# Tuning a minibinder against bacterial MsrB

An exposed phenylalanine, just past two prolines in a loop, is the landmark of this site on bacterial peptide methionine sulfoxide reductase MsrB, an enzyme that repairs oxidized methionine.

Target sequence: MSNNQDRPGQITDESLRERLSPEAYAVTRRAGTEPPFSGRYYDHHETGIYHCICCDAPLFSSEHKFDSGSGWPSYWQPVSGDALSVVRDTSHGMIREEVRCARCDAHLGHVFPDGPPPTGLRYCINSLSLDFKAAHK

Starting 64-residue binder: DEKELEELVREIIRKMREKGLSDEPIREFVRGVIEGMKRSSPEKLKEKLKKFYEKLKNGRYIWL

Predicted starting complex, target first:
């Protein structure tokens, strides 16, 4: 009972492959990108928190979500300053800033300097890397 | 309608090629539109694609 509900923060590649859809695994663990307009959150407007699908860490709040027109969910900041890590990505002949979950290193997407105030940043994130949890009333 | 959506998609593809995008991003875009039509009305998707097209024309990075 409690053992089945308690995960002390250990995440194994094998457990992720068994739990995640092949598509979510490819995005989060193999740095894939979902097609634009294909995900469940690019046009999602409910109040709540988007969590890492791999480790359940809170990553983005609906309060920071905006409609970027890019075909992927977009946020102008994370839920907290330590939610993400950022690394340089030179794949596909481009220079981009890759965004990962700071807790479990899951690939989430990229951040760009063309976002709205106050940060001027656009965190462009794969829906397949997120699990939304609605706010209680 | 569906015809207007199809014409917009063709115009976006033409612009993507003008901007130098290779076949792979273009195929992924088409796949995404097909999947998007399953999740929303043609009118709503067309609205989103018009905004996408405006960002593409302005020369900033759009691709995740």
């Amino acid at each position: 009972m409690s053992n089945n509900q308690d995960r002390p923060g250990q995440i194994t590649d094998e457990s992720l492959r068994e739990r995640l859809s092949p598509e979510a695994y490819a995005v989060t663990r193999r740095a894939g990108t979902e097609p634009p307009f294909s995900g469940r959150y690019y046009d999602h407007h409910e109040t709540g928190i988007y969590h890492c699908i791999c480790c359940d860490a809170p990553l983005f709040s609906s309060e920071h979500k905006f409609d970027s027109g890019s075909g992927w969910p977009s946020y102008w900041q994370p839920v907290s300053g330590d939610a993400l890590s950022v690394v340089r990505d030179t794949s596909h002949g481009m220079i981009r800033e890759e965004v990962r979950c700071a807790r479990c290193d899951a690939h989430l997407g990229h951040v760009f300097p063309d976002g709205p105030p106050p940060t001027g940043l656009r965190y462009c994130i794969n829906s397949l890397s997120l699990d939304f949890k609605a706010a209680h009333k | 309608d569906e015809k207007e959506l199809e014409e917009l998609v063709r115009e976006i593809i033409r612009k993507m090629r003008e901007k130098g995008l290779s076949d792979e991003p273009i195929r992924e875009f088409v796949r995404g539109v097909i999947e998007g039509m399953k999740r929303s009305s043609p009118e709503k998707l067309k609205e989103k694609l018009k905004k996408f097209y405006e960002k593409l024309k302005n020369g900033r990075y759009i691709w995740l």

All structures and binding effects here are computed rather than measured.

The binder's second and third helices surround that landmark, target Phe37, while its C-terminal tail reaches a pocket lined by target Trp72 and Cys124. Every substitution is in the binder, and each round starts from the current lead, the best design so far.

## The helices around target Phe37

Round 1 is Leu49→Val/Lys55→Met. Leu49 rests against target Phe37, and Lys55 sits near the like charge of target Arg122. Relative to the starting design, the pair is predicted to strongly favor complex formation, and it becomes the current lead. Val49 keeps the Phe37 contact, Met55 lies against target Gly69 and Ser70, and binder Phe52 and Leu64 gain backbone hydrogen bonds. Trading repulsion for packing plausibly helps, though neither substitution is tested alone.

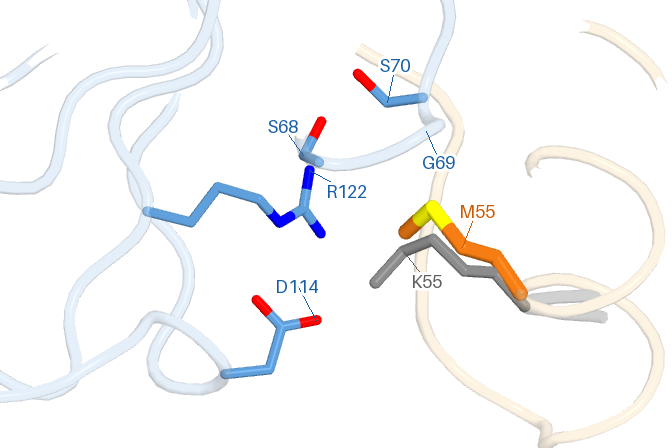
Lys55→Met near target Gly69, Ser70 and Arg122, with the old side chain gray, the new one orange and target residues blue. Only one of the repeated predictions is pictured each time, with dashes for its possible hydrogen bonds; a bond that most other predictions lack is treated as absent in the text.

Round 2 is Arg31→Trp/Leu45→Ala. Arg31 touches target Pro35, and Leu45 touches target Phe37. Should the binder carry both, its predicted affinity falls sharply. The variant cannot be placed reliably, so its contacts are unknown. Alanine may leave Phe37 poorly covered, or tryptophan may fit badly.

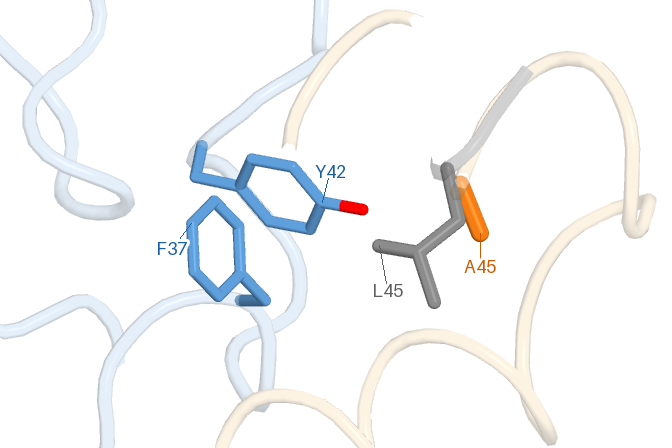
Leu45→Ala, overlaid on the earlier design's pose, beside target Phe37 and Tyr42.

Round 3 is Glu28→Pro/Lys48→Val. Glu28 grazes target Pro35 and Pro36, while Lys48 lies along target Phe37 and Tyr42 and forms salt bridges with Asp43 and Asp67. Modelled binding goes down a long way. Val48 still meets both rings but cannot pair with the acids, a likely cost. Proline may also strain helix 2.

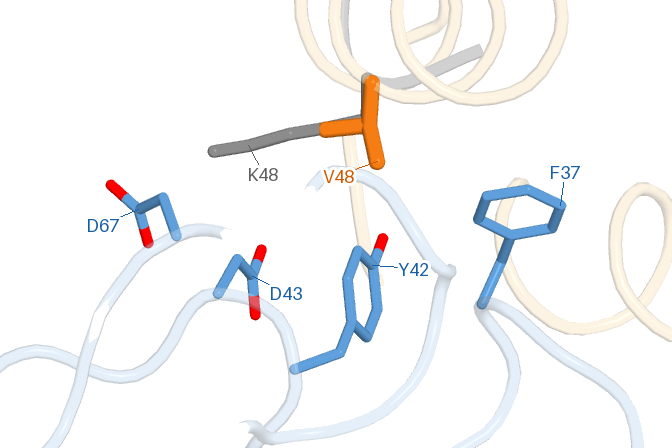
Lys48→Val among target Phe37, Tyr42, Asp43 and Asp67.

Round 4 is Gly36→Ile/Leu64→His. Gly36 only brushes target Phe37, whereas Leu64 occupies the target pocket around Thr33, Trp72, His110 and Cys124. Relative to the current lead, the pair is expected to strongly disfavor complex formation. No dependable binding geometry emerges, so crowding by isoleucine and a poorly accommodated histidine ring are only guesses.

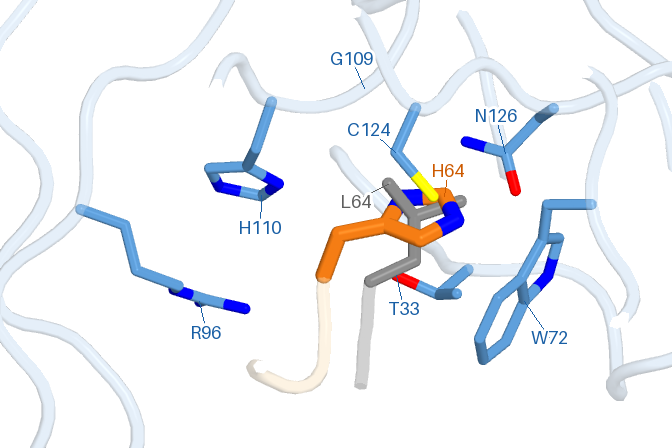
Leu64→His with target Thr33, Trp72, His110 and Cys124.

Round 5 is Gly36→Ser/Arg39→Tyr. Gly36 is at the fringe of target Phe37, and Arg39 hydrogen-bonds to the backbone of target Ser38. With these substitutions, computed affinity drops steeply. Tyr39 finds no lasting partner, Ser36 makes only glancing contact, and binder Val33 and Leu45 leave Phe37. Losing the arginine's hydrogen bond, or adding bulk at position 36, may shift the helices.

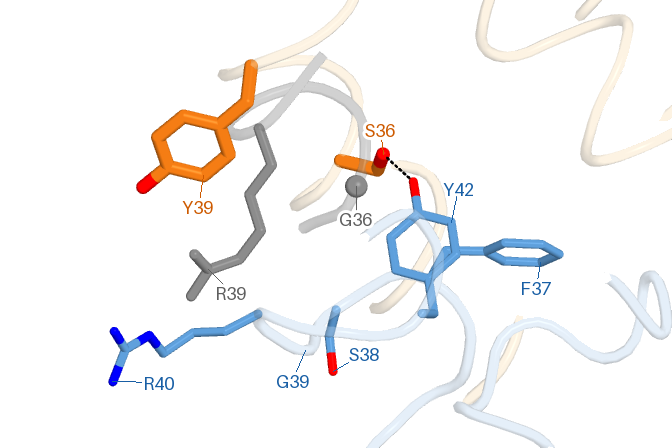
Gly36→Ser/Arg39→Tyr near target Phe37, Ser38 and Tyr42.

## The target's Gly69 loop and the binder's tail

Round 6 is Lys51→Tyr. This helix 3 lysine hydrogen-bonds to the backbone of target Asp67 and leans on Gly69. Predicted binding goes down heavily. Tyrosine keeps both contacts and adds target Ser68, but binder Met55 loses target Gly69 and Ser70, and binder Tyr61 loses target Phe112. The ring probably disturbs neighboring packing, and a positive charge beside an aspartate is gone too.

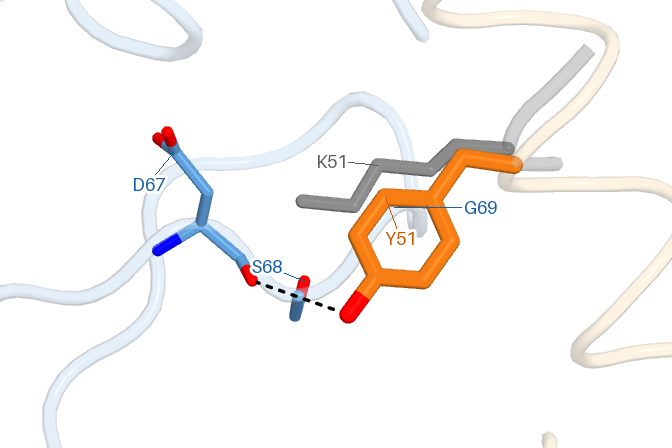
Lys51→Tyr against target Asp67, Ser68 and Gly69.

Round 7 is Tyr61→Pro/Trp63→Phe, both in the tail. Tyr61 touches target Phe112 and makes a backbone hydrogen bond to Arg122, while Trp63 contacts target Pro36 and Trp72. In the prediction, the pair favors complex formation over the current lead, and both are carried forward. Pro61 preserves the tyrosine's contacts, and Phe63 exchanges the tryptophan's packing for a backbone hydrogen bond to target Arg96. A stiffer tail with a smaller ring may seat its backbone more easily.

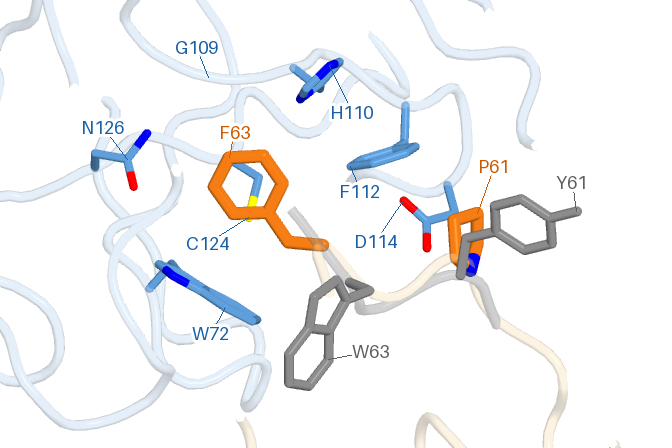
Tyr61→Pro/Trp63→Phe with target Trp72, His110 and Phe112.

## The target loop from Thr33 to Ser38

Round 8 is Glu35→Arg/Val49→Ile. Glu35 sits against target Ser38, and Val49 against target Phe37. Should the binder carry these, its affinity is expected to fall. Both positions keep their partners, but binder Val33 slips off Phe37 and binder Met55 off target Gly69. The larger side chains may nudge the helices out of place.

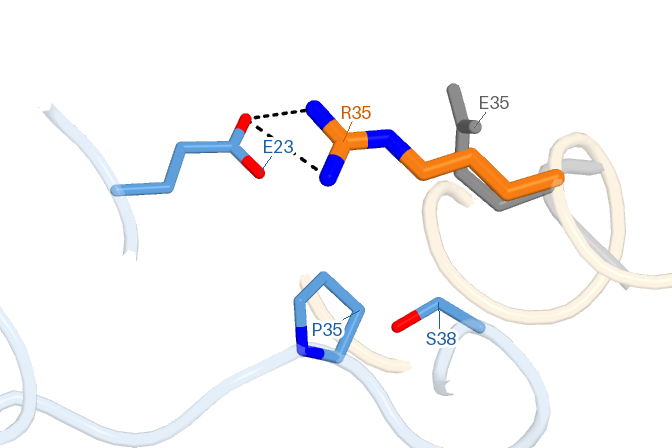
Glu35→Arg near target Glu23, Pro35 and Ser38.

Round 9 is Pro25→Glu/Glu28→Leu, in helix 2. Pro25 has no consistent target contact, and Glu28 skims target Pro35 and Pro36. Modelled binding goes up, making this the current lead. Leu28 settles against target Thr33 and Pro35, although binder Lys48 loses its bridge to target Asp67 and binder Val33 leaves Phe37. Leucine likely suits the threonine methyl and proline ring better than a carboxylate does. Replacing Pro25 could help indirectly.

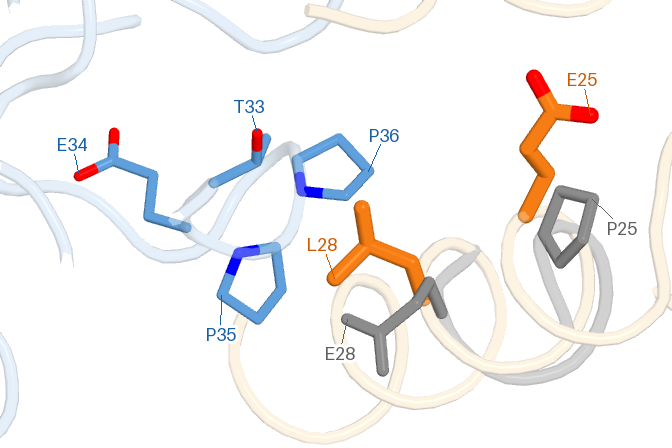
Pro25→Glu/Glu28→Leu with target Thr33, Glu34, Pro35 and Pro36.

Round 10 is Arg39→Val/Phe52→His. Arg39 holds the backbone of target Ser38, and Phe52 spans target Phe37 and Ser70. Relative to the current lead, these substitutions are predicted to disfavor complex formation. Val39 makes no stable contact, while His52 stays on Phe37 and adds a hydrogen bond to the Ser70 backbone. That bond apparently cannot offset a missing arginine and a more polar ring.

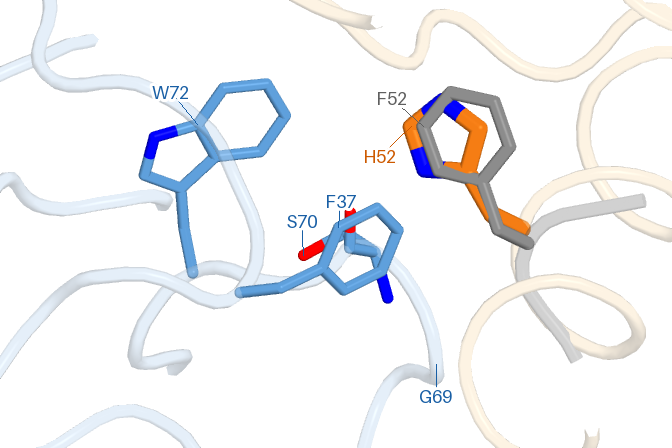
Phe52→His among target Phe37, Gly69, Ser70 and Trp72.

## In and around the target's Trp72 pocket

Round 11 is Leu64→Ala. The leucine touches target Thr33, Trp72, Cys124 and Asn126, with backbone hydrogen bonds to Thr33 and Arg96. With alanine there, computed affinity rises, and the substitution joins the current lead. Ala64 retains only the Thr33 bond and the packing against Trp72 and Cys124, while binder Ile62 gains target Ser70. A small terminal residue may let the whole tail sit more comfortably, even though it touches less itself.

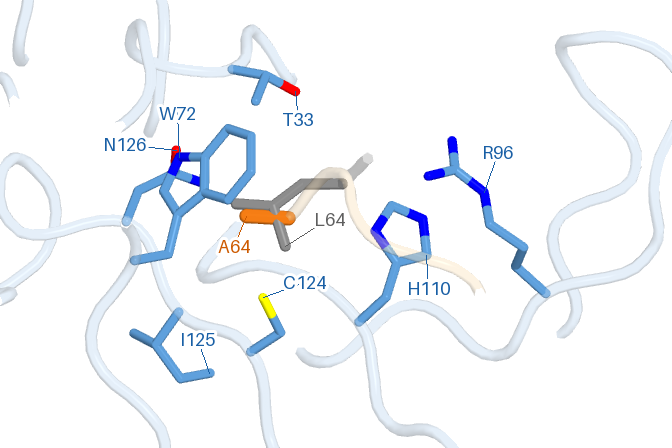
Leu64→Ala with target Thr33, Trp72, Arg96 and Cys124.

Round 12 is Pro61→Tyr/Ile62→Pro. Pro61 contacts target Phe112 and Arg122, and Ile62 contacts target Ser70. Predicted binding stays about where it is, so the current lead is unchanged. Tyr61 adds target Met94 and Arg96, and Pro62 keeps Ser70, but binder Phe63 loses its backbone bond to Arg96. The gains and losses may cancel.

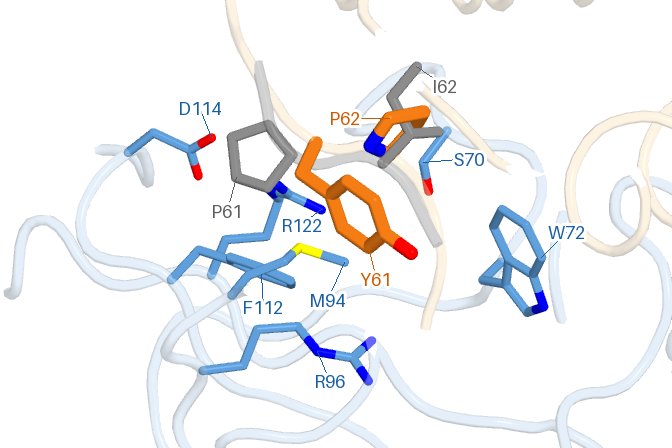
Pro61→Tyr/Ile62→Pro near target Ser70, Met94, Arg96 and Phe112.

Round 13 is Ala64→Tyr. The alanine nestles against target Trp72 and Cys124 and bonds to Thr33 through its backbone. Compared with the current lead, tyrosine strongly disfavors the modelled complex. It lies against target Thr33 and His110, giving up the hydrogen bond and both of alanine's packing partners. Binder Ile62 also leaves target Ser70. The ring is probably too large for this pocket.

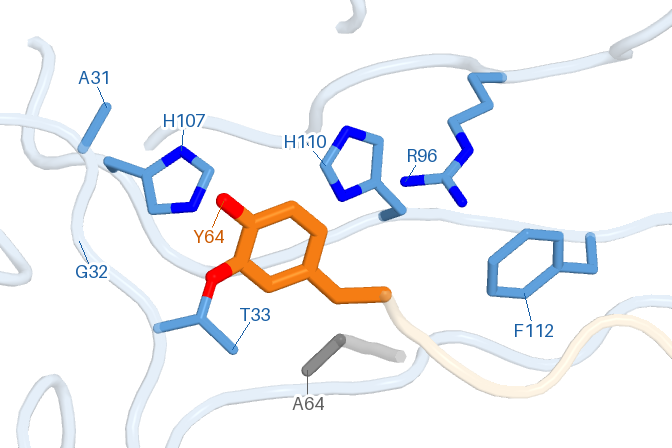
Ala64→Tyr near target Thr33, Arg96 and His110.

## The edge at target Tyr42

Round 14 is Ser40→Tyr, at a binder loop position with no regular target partner. Should the binder carry it, predicted affinity holds roughly steady, and the current lead keeps serine. Tyr40 reaches target Tyr42, and binder Arg39 gains a hydrogen bond to the backbone of target Phe37. These contacts may be too exposed to add much.

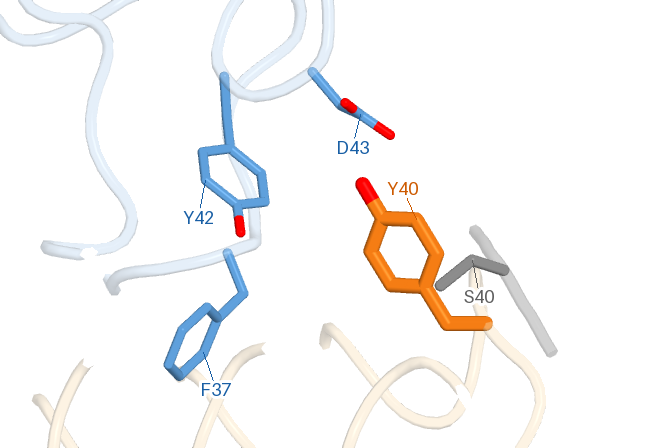
Ser40→Tyr beside target Phe37, Tyr42 and Asp43.

Round 15 is Lys48→Arg/Val49→Pro. Both old residues touch target Phe37, and Lys48 also meets target Tyr42 and pairs with Asp43. Computed binding goes down sharply. Arg48 hydrogen-bonds to Tyr42 but lacks the salt bridge, Pro49 loses hold of the target, and binder Phe29 and Leu45 come off Phe37. Such widespread loss suggests that proline distorts helix 3, though arginine may share the blame.

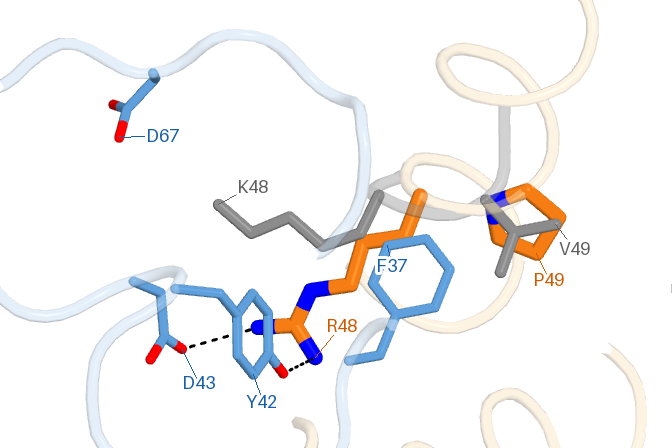
Lys48→Arg/Val49→Pro with target Phe37, Tyr42 and Asp43.

## Helix 2 and the tail together

Round 16 is Phe29→Tyr/Phe63→Leu. Phe29 presses on target Phe37, while Phe63 now touches target Trp72 as well as bonding to Arg96. Relative to the current lead, the pair is predicted to greatly disfavor complex formation. Tyr29 adds target Pro36, but binder Phe52 shifts from Phe37 to target Ser70. Leu63 keeps Trp72 without the Arg96 bond. Either disturbance could account for the result.

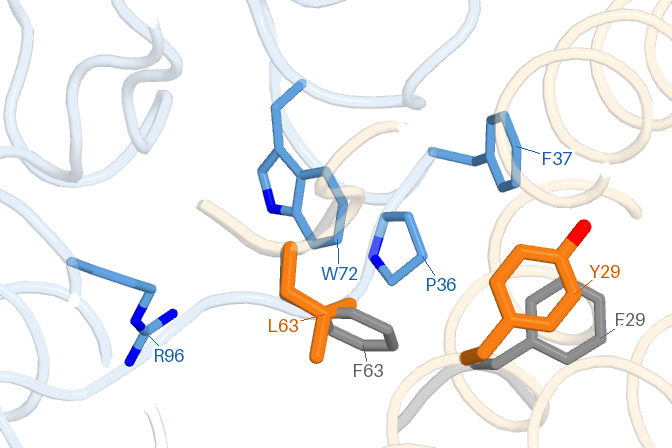
Phe29→Tyr/Phe63→Leu with target Pro36, Phe37, Trp72 and Arg96.

Round 17 is Leu28→Met/Pro61→Tyr. Leu28 covers target Thr33, Glu34 and Pro35, and Pro61 meets target Phe112 and Arg122. With both substitutions, expected affinity falls. Met28 loses Glu34, Tyr61 adds target Met94, and binder Phe63 again loses its bond to target Arg96. As in round 12, tyrosine at 61 may hinder that bond, but methionine's share cannot be separated out.

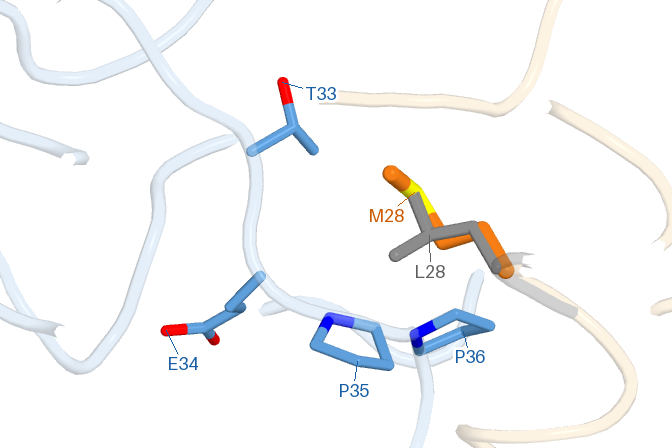
Leu28→Met against target Thr33, Glu34 and Pro35.

## What this surface wants from a binder

The best design overall comes from round 11 and is predicted to bind far better than the start, with a confidently modelled interface. It carries Pro25→Glu/Glu28→Leu/Leu49→Val/Lys55→Met/Tyr61→Pro/Trp63→Phe/Leu64→Ala.

Its sequence: DEKELEELVREIIRKMREKGLSDEEIRLFVRGVIEGMKRSSPEKLKEKVKKFYEMLKNGRPIFA

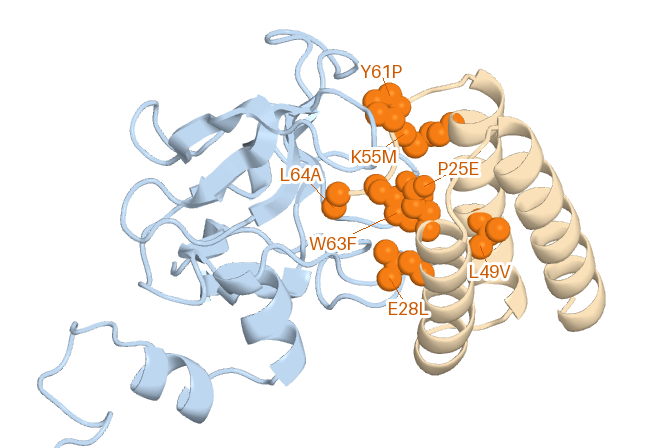
The whole final complex, with the target pale blue, the binder pale orange and side chains that differ from the start as orange spheres.

The predictions favor a hydrophobic cradle for target Phe37, built from binder Phe29, Leu45, Val49 and Phe52. Around it they favor long, positive side chains: Arg39 for the backbone of target Ser38, Lys48 for target Asp43, and Lys51 for target Asp67. Nonpolar residues suit the flanks, with Leu28 on target Thr33 and Pro35, and Met55 on target Gly69 and Ser70.

In the tail, they favor side chains that leave the backbone free to bond with target Arg122, Arg96 and Thr33: proline at 61, phenylalanine at 63 and a small residue at 64.

The clearest things to avoid are tyrosine at 51 or 64, since each is tested alone. Paired substitutions give weaker grounds for avoiding proline within the helices, short side chains at 39, 45 and 48, more polar rings at 29 and 52, and a positive charge at 55.